# Side-chain swaps in a minibinder against a Hyphomicrobiales aminotransferase

The target was an aminotransferase class I and II from Hyphomicrobiales.

Target sequence: MRSTFRNLSGLIHRSVPVETQLALAKFIGGGHFASHLRRMRGLYAERREAFGKAGWAALAGLARIDCSESGLNALAWLENGREDRTAHRAVLAAGLQCYPLSDYTISAVRPGALILGYAGVPVERMTPYVGRLAEALFRL

Starting minibinder sequence: SLELEEMKEKLERLIKMLNAQIYNIMYVDASPEEVKALLEFALSRAEAIKEEGKEIDSPELLEQIEKAINSLEEKIKEVEAQ

Computed backbone of the complex, before any changes:
């Protein structure tokens, strides 16, 4: 168990957006801090919802999405035996960024998965993002 | 040949997967603009399947994909009218 997630802390650190880091002590001590956190949580919730809807629609048969509770990233569990390092190369070739989960474990995971930092995608660009992701995975 | 049969089976699976995606798109709780964009991506996939299907020379396969393409074009028009 521990070996499967050995490098996950690096993923979490990499996935934390700047606005979350800016919520640190600089804003502590007032309604401005609480208001800022509420806006950031709302933004992430909107992006998570948009990602989940588009993913459910366009990724059927390609990947099952498992969104984190933080709303910062998701695992796309690849279907039909698709290998995550192969899928990673196809997604990169399409101009999108992701990471293969197997690179963060001692041994390759089955089923394979991609780590998606969808939280950096604005809501209005989420549907094209998922559509391009589906295009990259469709033929694998 | 065995190779052509394997390709036909692959394209049939892609068509089934595509139809499932089309179904989900029409029931997703999203804006007309988002639905239209997803349908347009699905149409692009359908057209690619059609192009590959020409190599197999299977009238049944081409009929299946043409039905999906026509359905997608009609659904896009319906969404545009909203």
């Amino acid at each position: 168990m521990r070996s499967t997630f050995r490098n996950l802390s690096g993923l979490i650190h990499r996935s934390v957006p700047v606005e979350t880091q800016l919520a640190l002590a600089k804003f502590i001590g007032g309604g401005h801090f609480a208001s800022h956190l509420r806006r950031m949580r709302g933004l992430y919730a909107e992006r998570r919802e948009a990602f989940g809807k588009a993913g459910w629609a366009a990724l059927a048969g390609l990947a099952r999405i498992d969104c984190s509770e933080s709303g910062l990233n998701a695992l796309a569990w690849l279907e039909n035996g698709r290998e995550d390092r192969t899928a990673h190369r196809a997604v990169l070739a399409a101009g999108l960024q992701c990471y293969p989960l197997s690179d963060y474990t001692i041994s390759a995971v089955r089923p394979g998965a991609l780590i998606l930092g969808y939280a950096g995608v604005p809501v209005e660009r989420m549907t094209p993002y998922v559509g391009r992701l589906a295009e990259a995975l469709f033929r694998l | 040949s065995l190779e052509l049969e394997e390709m036909k089976e692959k394209l049939e699976r892609l068509i089934k997967m595509l139809n499932a995606q089309i179904y989900n798109i029409m029931y997703v709780d999203a804006s007309p603009e988002e639905v239209k964009a997803l349908l347009e991506f699905a149409l692009s996939r359908a057209e690619a399947i059609k192009e590959e299907g020409k190599e197999i020379d299977s009238p049944e396969l081409l009929e299946q994909i043409e039905k999906a393409i026509n359905s997608l074009e009609e659904k896009i028009k319906e969404v545009e009218a909203q």

Every structure and binding outcome here was predicted by computation rather than measured.

## The second helix and the loop before it

Modeling suggested that, upon the Leu38Arg swap, the binder lost much of its affinity for the target. Leu38, on the binder's second helix, had rested against the target's Thr127, and with arginine there the complex could not be modeled reliably. A likely reason is that a long, charged side chain was costly to bury where a compact hydrophobic one had fitted. The starting design remained the baseline.

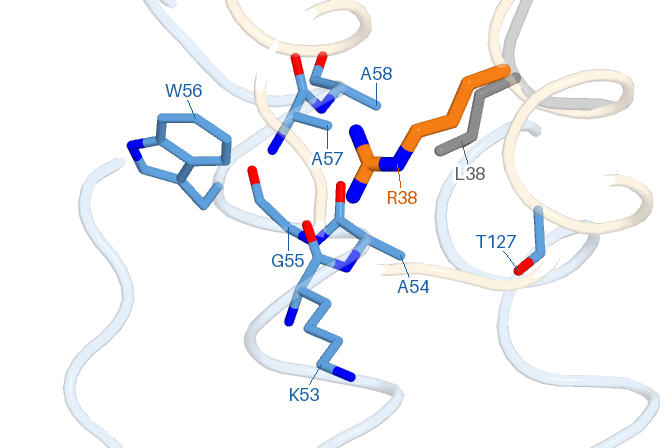
Leu38Arg near target residues Lys53 through Ala58 and Thr127, with the old side chain in gray, the new one in orange and the target's residues in blue. These views use one predicted model apiece and draw its polar contacts as dashes; only those that persist from model to model count as bonds in the text.

Versus the baseline, the Leu38Phe variant was predicted to be about an equally good binder. The ring kept the contact with the target's Thr127 and also reached its Ala54 and Ala57. Elsewhere, binder Tyr27 met target Trp56, while binder Phe41 left target Arg132. Position 38 apparently had room for more hydrophobic bulk, but the added packing brought no net benefit, so leucine stayed.

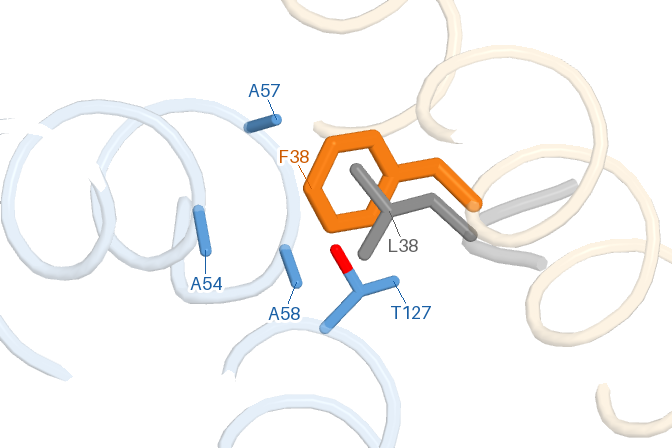
Leu38Phe with the target's Ala54, Ala57, Ala58 and Thr127.

Next came Arg45Phe: a far worse binder, by prediction. Arg45, also on the second helix, had lain against the target's Glu135 and Phe138 and formed a salt bridge with the glutamate. The variant had no dependable bound arrangement. An aromatic ring might seem a natural partner for Phe138, but it is rigid and offers no charge to the neighboring carboxylate, which may explain the loss. The swap was dropped.

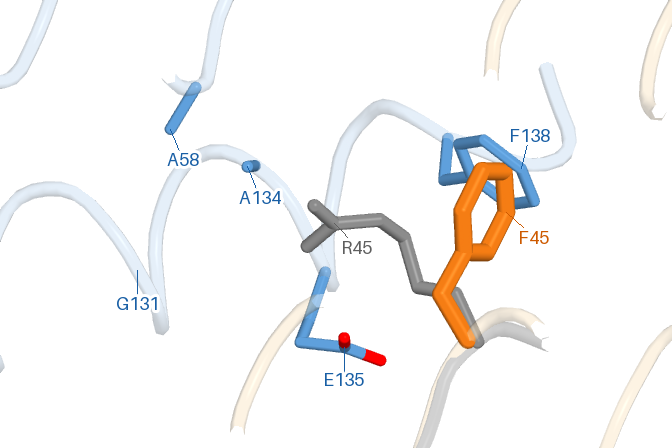
Arg45Phe beside the target's Ala134, Glu135 and Phe138.

Binding was modeled for Asp29Asn, which neither helped nor hurt appreciably. Asp29, in the loop after the binder's first helix, had held the target's Lys53 through both a backbone hydrogen bond and a salt bridge. The neutral amide kept the hydrogen bond and gave up the bridge, and binder Phe41 again lost touch with target Arg132. That charge pair seemed to contribute little, as is common when water can compete for both partners. Asp29 was retained.

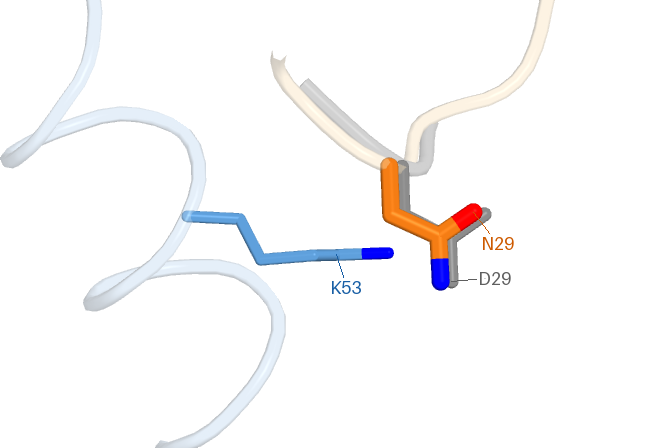
Asp29Asn next to the target's Lys53.

## Facing the target's helices at Trp56 and Gly131

Let's talk about Asn24Asp. It was predicted to hurt binding badly. Asn24, on the binder's first helix, had hydrogen-bonded to the backbone of the target's Trp56 while nestling against Trp56 and Ala57. With aspartate, no convincing complex emerged. The two side chains have nearly the same shape, so chemistry was the likely cause: aspartate lacks the amide's hydrogen-bond donor and brings a charge close to the target's backbone. The baseline kept asparagine.

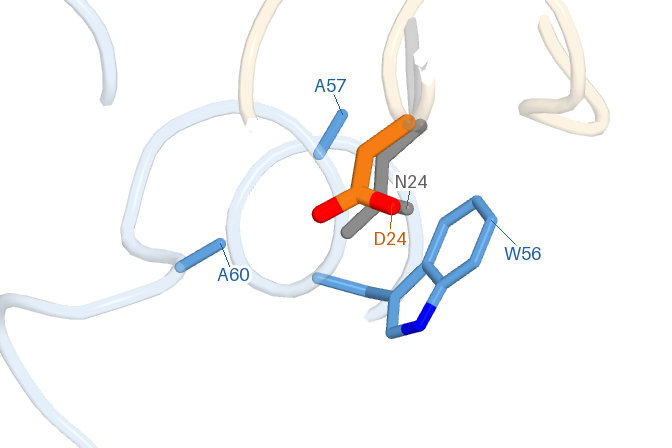
Asn24Asp with the target's Trp56, Ala57 and Ala60.

The calculations indicated that Phe41Tyr was roughly neutral toward complex formation. From the binder's second helix, Phe41 had covered the target's Pro128, Gly131 and Arg132, and tyrosine still covered the proline and glycine. Glycine leaves a flat patch on a helix where either ring can lie, so the extra hydroxyl probably had little to add. The swap was not carried forward.

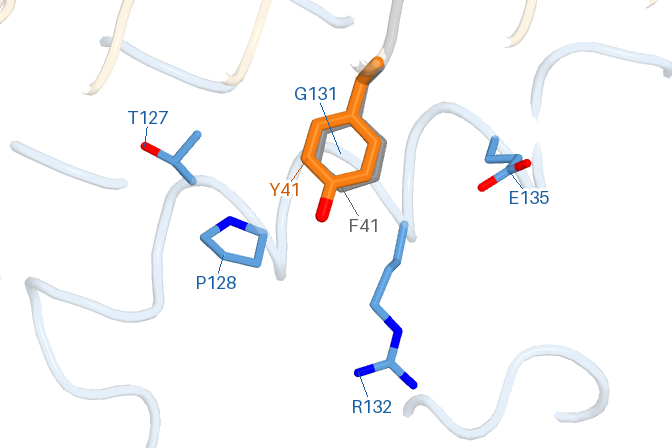
Phe41Tyr near the target's Pro128, Gly131 and Arg132.

Modeling suggested that, with Asn24Tyr, the binder lost a great deal of affinity. It could no longer be placed on the target with any certainty. A large phenol would struggle to reproduce the short amide's hydrogen bond to the backbone of target Trp56, and that was a plausible source of the trouble. The baseline was unchanged.

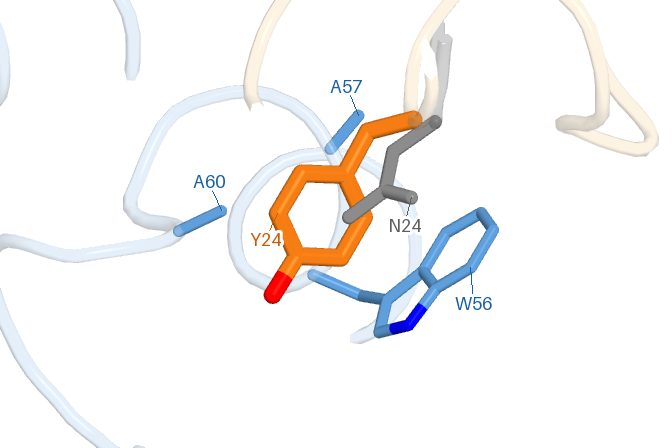
Asn24Tyr alongside the target's Trp56, Ala57 and Ala60.

## Opposite the target's Glu135 and Arg139

Against the baseline, the Glu52Asn variant was predicted to be much the weaker binder. Glu52, farther along the binder's second helix, had formed a salt bridge with the target's Arg139. Asparagine is shorter and uncharged, and the variant yielded no trustworthy bound structure. Losing the attraction to Arg139 was the simplest reading, and glutamate stayed.

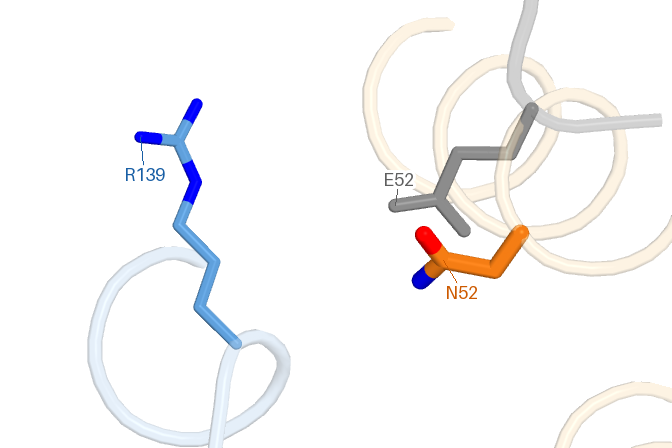
Glu52Asn and the target's Arg139.

Then Glu52Ala: a far worse binder in the calculations. Alanine likewise could not pair with the target's Arg139, and the binding mode was again uncertain. Since a polar replacement and a small nonpolar one both failed, this baseline seemed to depend on glutamate's charge or reach. Alanine suits helices well, making a weakened helix a less likely explanation. This swap was also set aside.

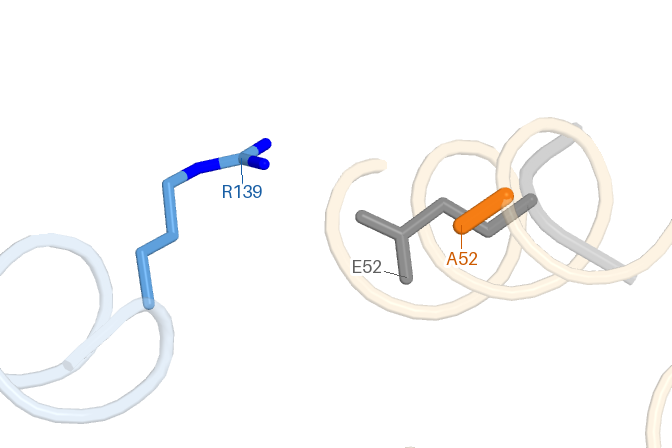
Glu52Ala shown with the target's Arg139.

Binding was computed for Arg45Met, which hurt it severely. Methionine can mimic the flexible, greasy stem of arginine, but not the charged tip that had paired with the target's Glu135. No reliable complex was found. Together with the phenylalanine result, this suggested that hydrophobic contact with target Phe138 was not enough at position 45 and that arginine's polar end mattered. Arg45 remained.

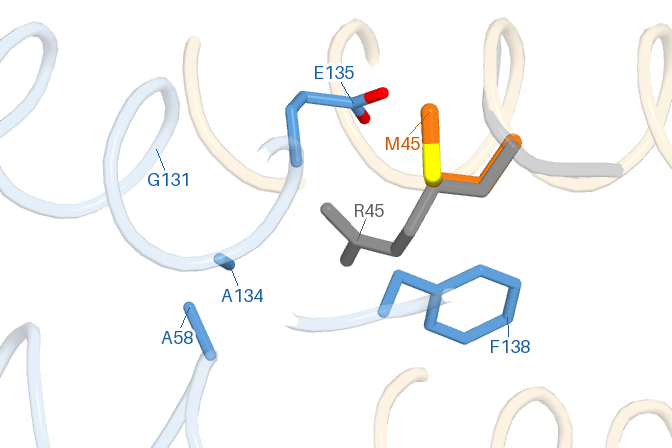
Arg45Met near the target's Ala134, Glu135 and Phe138.

## The first helix near the target's Leu62 and C-terminal end

Consider Met17Ala, which was predicted to help binding. Met17, on the binder's first helix, had touched Gly61 and Leu62 in a target loop, as well as the target's Phe138. Alanine reached only Gly61, and the salt bridge from binder Glu52 to target Arg139 disappeared too.

Those losses did not explain the gain, especially given how sensitive position 52 had been. Perhaps methionine had crowded the loop, and a small, helix-friendly residue let the binder settle differently. The Met17Ala variant became the baseline.

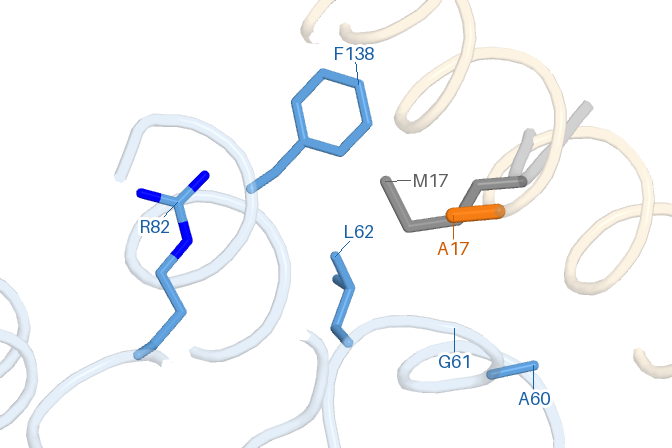
Met17Ala among the target's Gly61, Leu62 and Phe138.

The calculations indicated that Lys10Ser disfavored complex formation. Lys10, early in the binder's first helix, had only grazed the target's Arg139 and Leu140, and serine made no persistent contact. So light a touch hardly accounted for the decline. Lysine's long chain may have been useful at the rim, or serine's lower preference for helices may have played a part. Lys10 was kept.

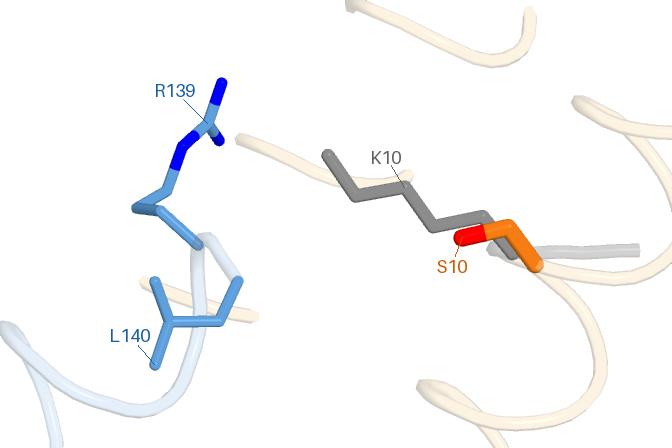
Lys10Ser with the target's Arg139 and Leu140.

Modeling suggested that, upon Leu14Lys, the binder gained affinity for the target. One turn along the first helix from Lys10, Leu14 had leaned on the target's Phe138, and lysine did the same, so the contacts gave no clear reason. Lysine's methylene groups can lie against a ring while its amine stays in water, which might have suited a partly exposed position. Lys14 joined Ala17 in the baseline.

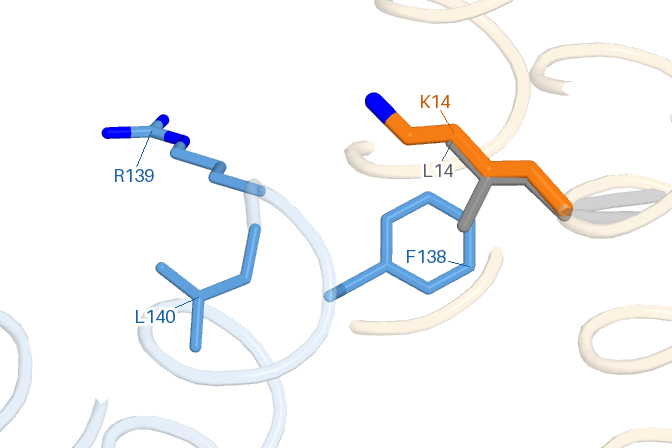
Leu14Lys beside the target's Phe138, Arg139 and Leu140.

## Across the face from the target's Trp56 to Phe138

Compared with that baseline, the Asn24Ile variant was predicted to bind far more weakly. Isoleucine is close to asparagine in size, but its branched hydrocarbon side chain cannot hydrogen-bond to the backbone of the target's Trp56. The model gave no well-defined complex. Hydrophobic packing appeared to be no substitute for the amide, and the swap was rejected.

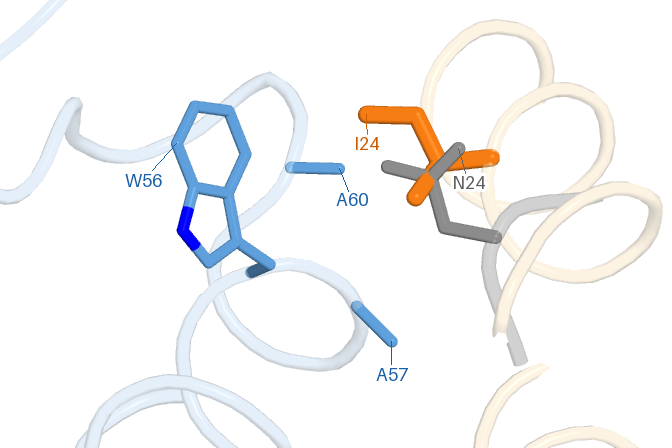
Asn24Ile next to the target's Trp56, Ala57 and Ala60.

The next round was Phe41Leu: no real change in predicted binding. In this baseline Phe41 had lain over the target's Pro128 and Gly131, whereas leucine touched only Gly131. Binder Ala20 gained contact with target Ala60, and binder Arg45 reached target Ala134 and hydrogen-bonded to the backbone of target Ala58. Meanwhile, the binder's Asn24 and Ile25 both came away from target Ala57. The gains and losses may have roughly canceled, and Phe41 stayed.

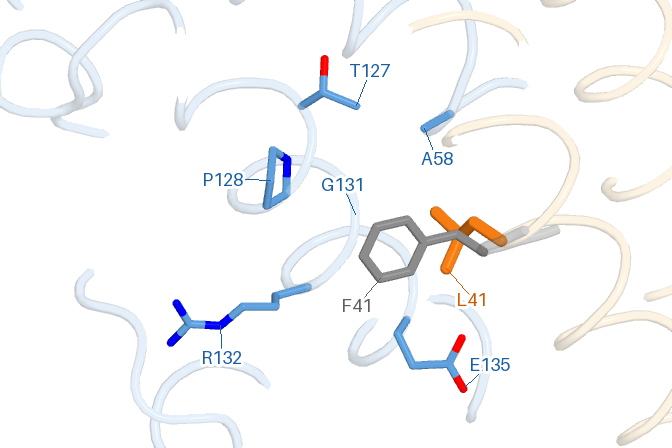
Phe41Leu with the target's Ala58, Pro128 and Gly131.

Binding was modeled for Ile49Ala, which improved it. Ile49, on the binder's second helix, had sat against the target's Phe138, and alanine preserved that contact with just a methyl group. New contacts appeared along the binder's first helix: Lys10 with target Leu140, Ala17 with target Leu62, and Ala20 with target Ala60. Trimming a branched side chain on one helix may thus have let the other draw closer. Ala49 was carried forward with Lys14 and Ala17.

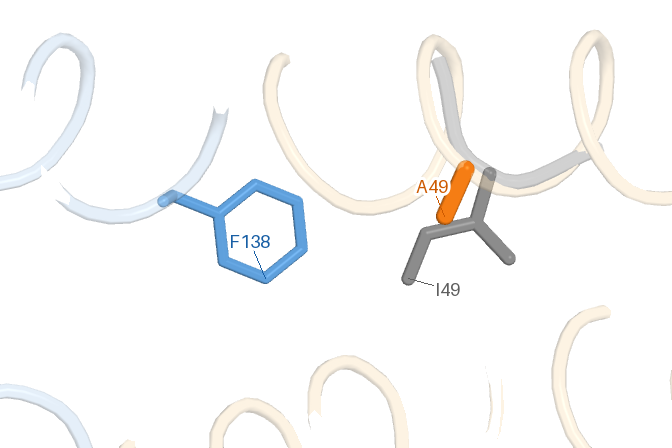
Ile49Ala and the target's Phe138.

Now take Asn24Tyr on this updated baseline. It was predicted to hurt binding greatly. This time there was a bound structure to inspect, in which tyrosine lay against the target's Trp56, Ala57 and Ala60 but made no hydrogen bond to the Trp56 backbone. The binder's loop residue Val28 also lost its hold on Trp56 and Ala57. The ring seemed to have sacrificed the polar anchor and displaced a neighbor, so its wider reach did not pay. Asn24 stayed.

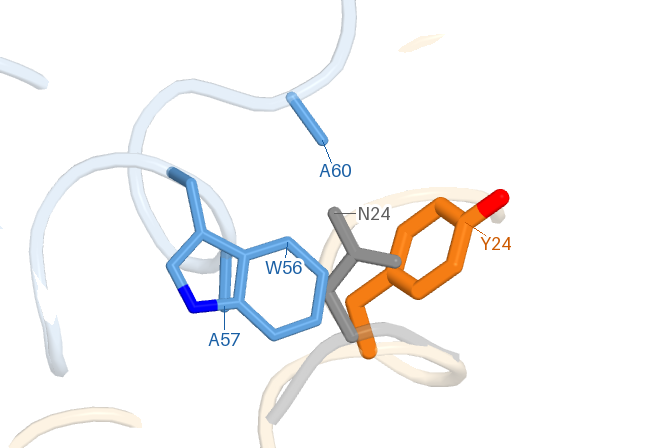
Asn24Tyr shown with the target's Trp56, Ala57 and Ala60.

The calculations indicated that Gln21Met made complex formation less favorable. Gln21, on the binder's first helix, had fitted against the target's Ala58 and Ala60 and hydrogen-bonded to the Ala60 backbone. Methionine contacted the target's Leu62 and Phe138 instead. Binder Asn24 traded target Ala57 for Ala60, and binder Tyr27 met target Trp56, while the binder's Phe41 and Arg45 left target Pro128 and Ala134, respectively. Binder Arg13 also came close to the like-charged target Arg82. Losing the backbone hydrogen bond plausibly let the interface slip, and the swap was not kept.

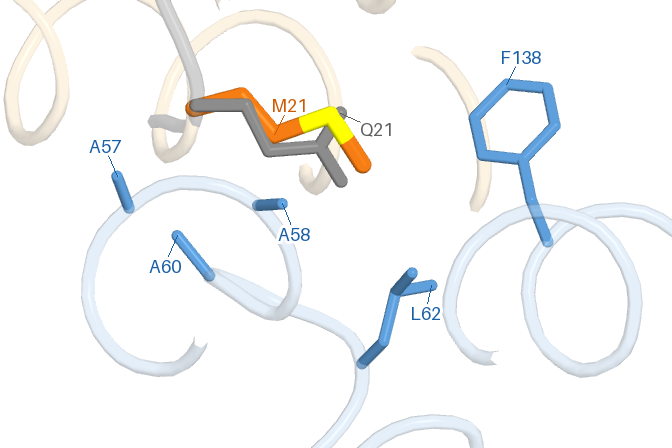
Gln21Met among the target's Ala58, Ala60, Leu62 and Phe138.

## The whole interface

The best design combined Leu14Lys, Met17Ala and Ile49Ala, and it was predicted to bind far better than the start, with a confidently modeled interface.

Final sequence: SLELEEMKEKLERKIKALNAQIYNIMYVDASPEEVKALLEFALSRAEAAKEEGKEIDSPELLEQIEKAINSLEEKIKEVEAQ

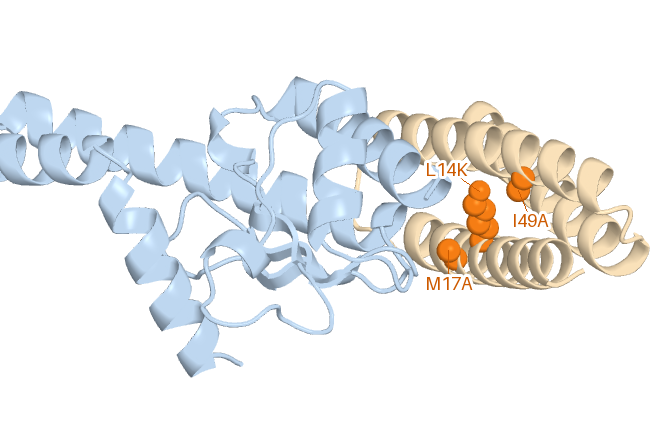
The whole final complex, with the target in pale blue, the binder in pale orange and the side chains changed by Leu14Lys, Met17Ala and Ile49Ala as orange spheres.

The predictions favored a binder whose first helix offered neutral amides to the target's backbone, with Asn24 bonding to Trp56 and Gln21 to Ala60. Acidic, aromatic and branched hydrophobic replacements at 24 were all very costly, and methionine at 21 was also a loss. On the second helix, they favored arginine at 45 over hydrophobic substitutes. In the final model it packed against the target's Ala134, Glu135 and Phe138 without the original salt bridge, so that bridge may not have been its whole value. Glu52 also looked worth keeping, although it was tested only before its pairing with target Arg139 disappeared.

Around the target's Phe138 and its Gly61 and Leu62 loop, the predictions favored less hydrophobic bulk: alanine at binder positions 17 and 49, lysine at 14, and lysine rather than serine at 10. There was more freedom at 38 (leucine or phenylalanine), 41 (phenylalanine, tyrosine or leucine) and 29 (aspartate or asparagine). By these models, the things to avoid were arginine at 38 and trading the polar side chains at 21, 24 or 45 for hydrophobic packing.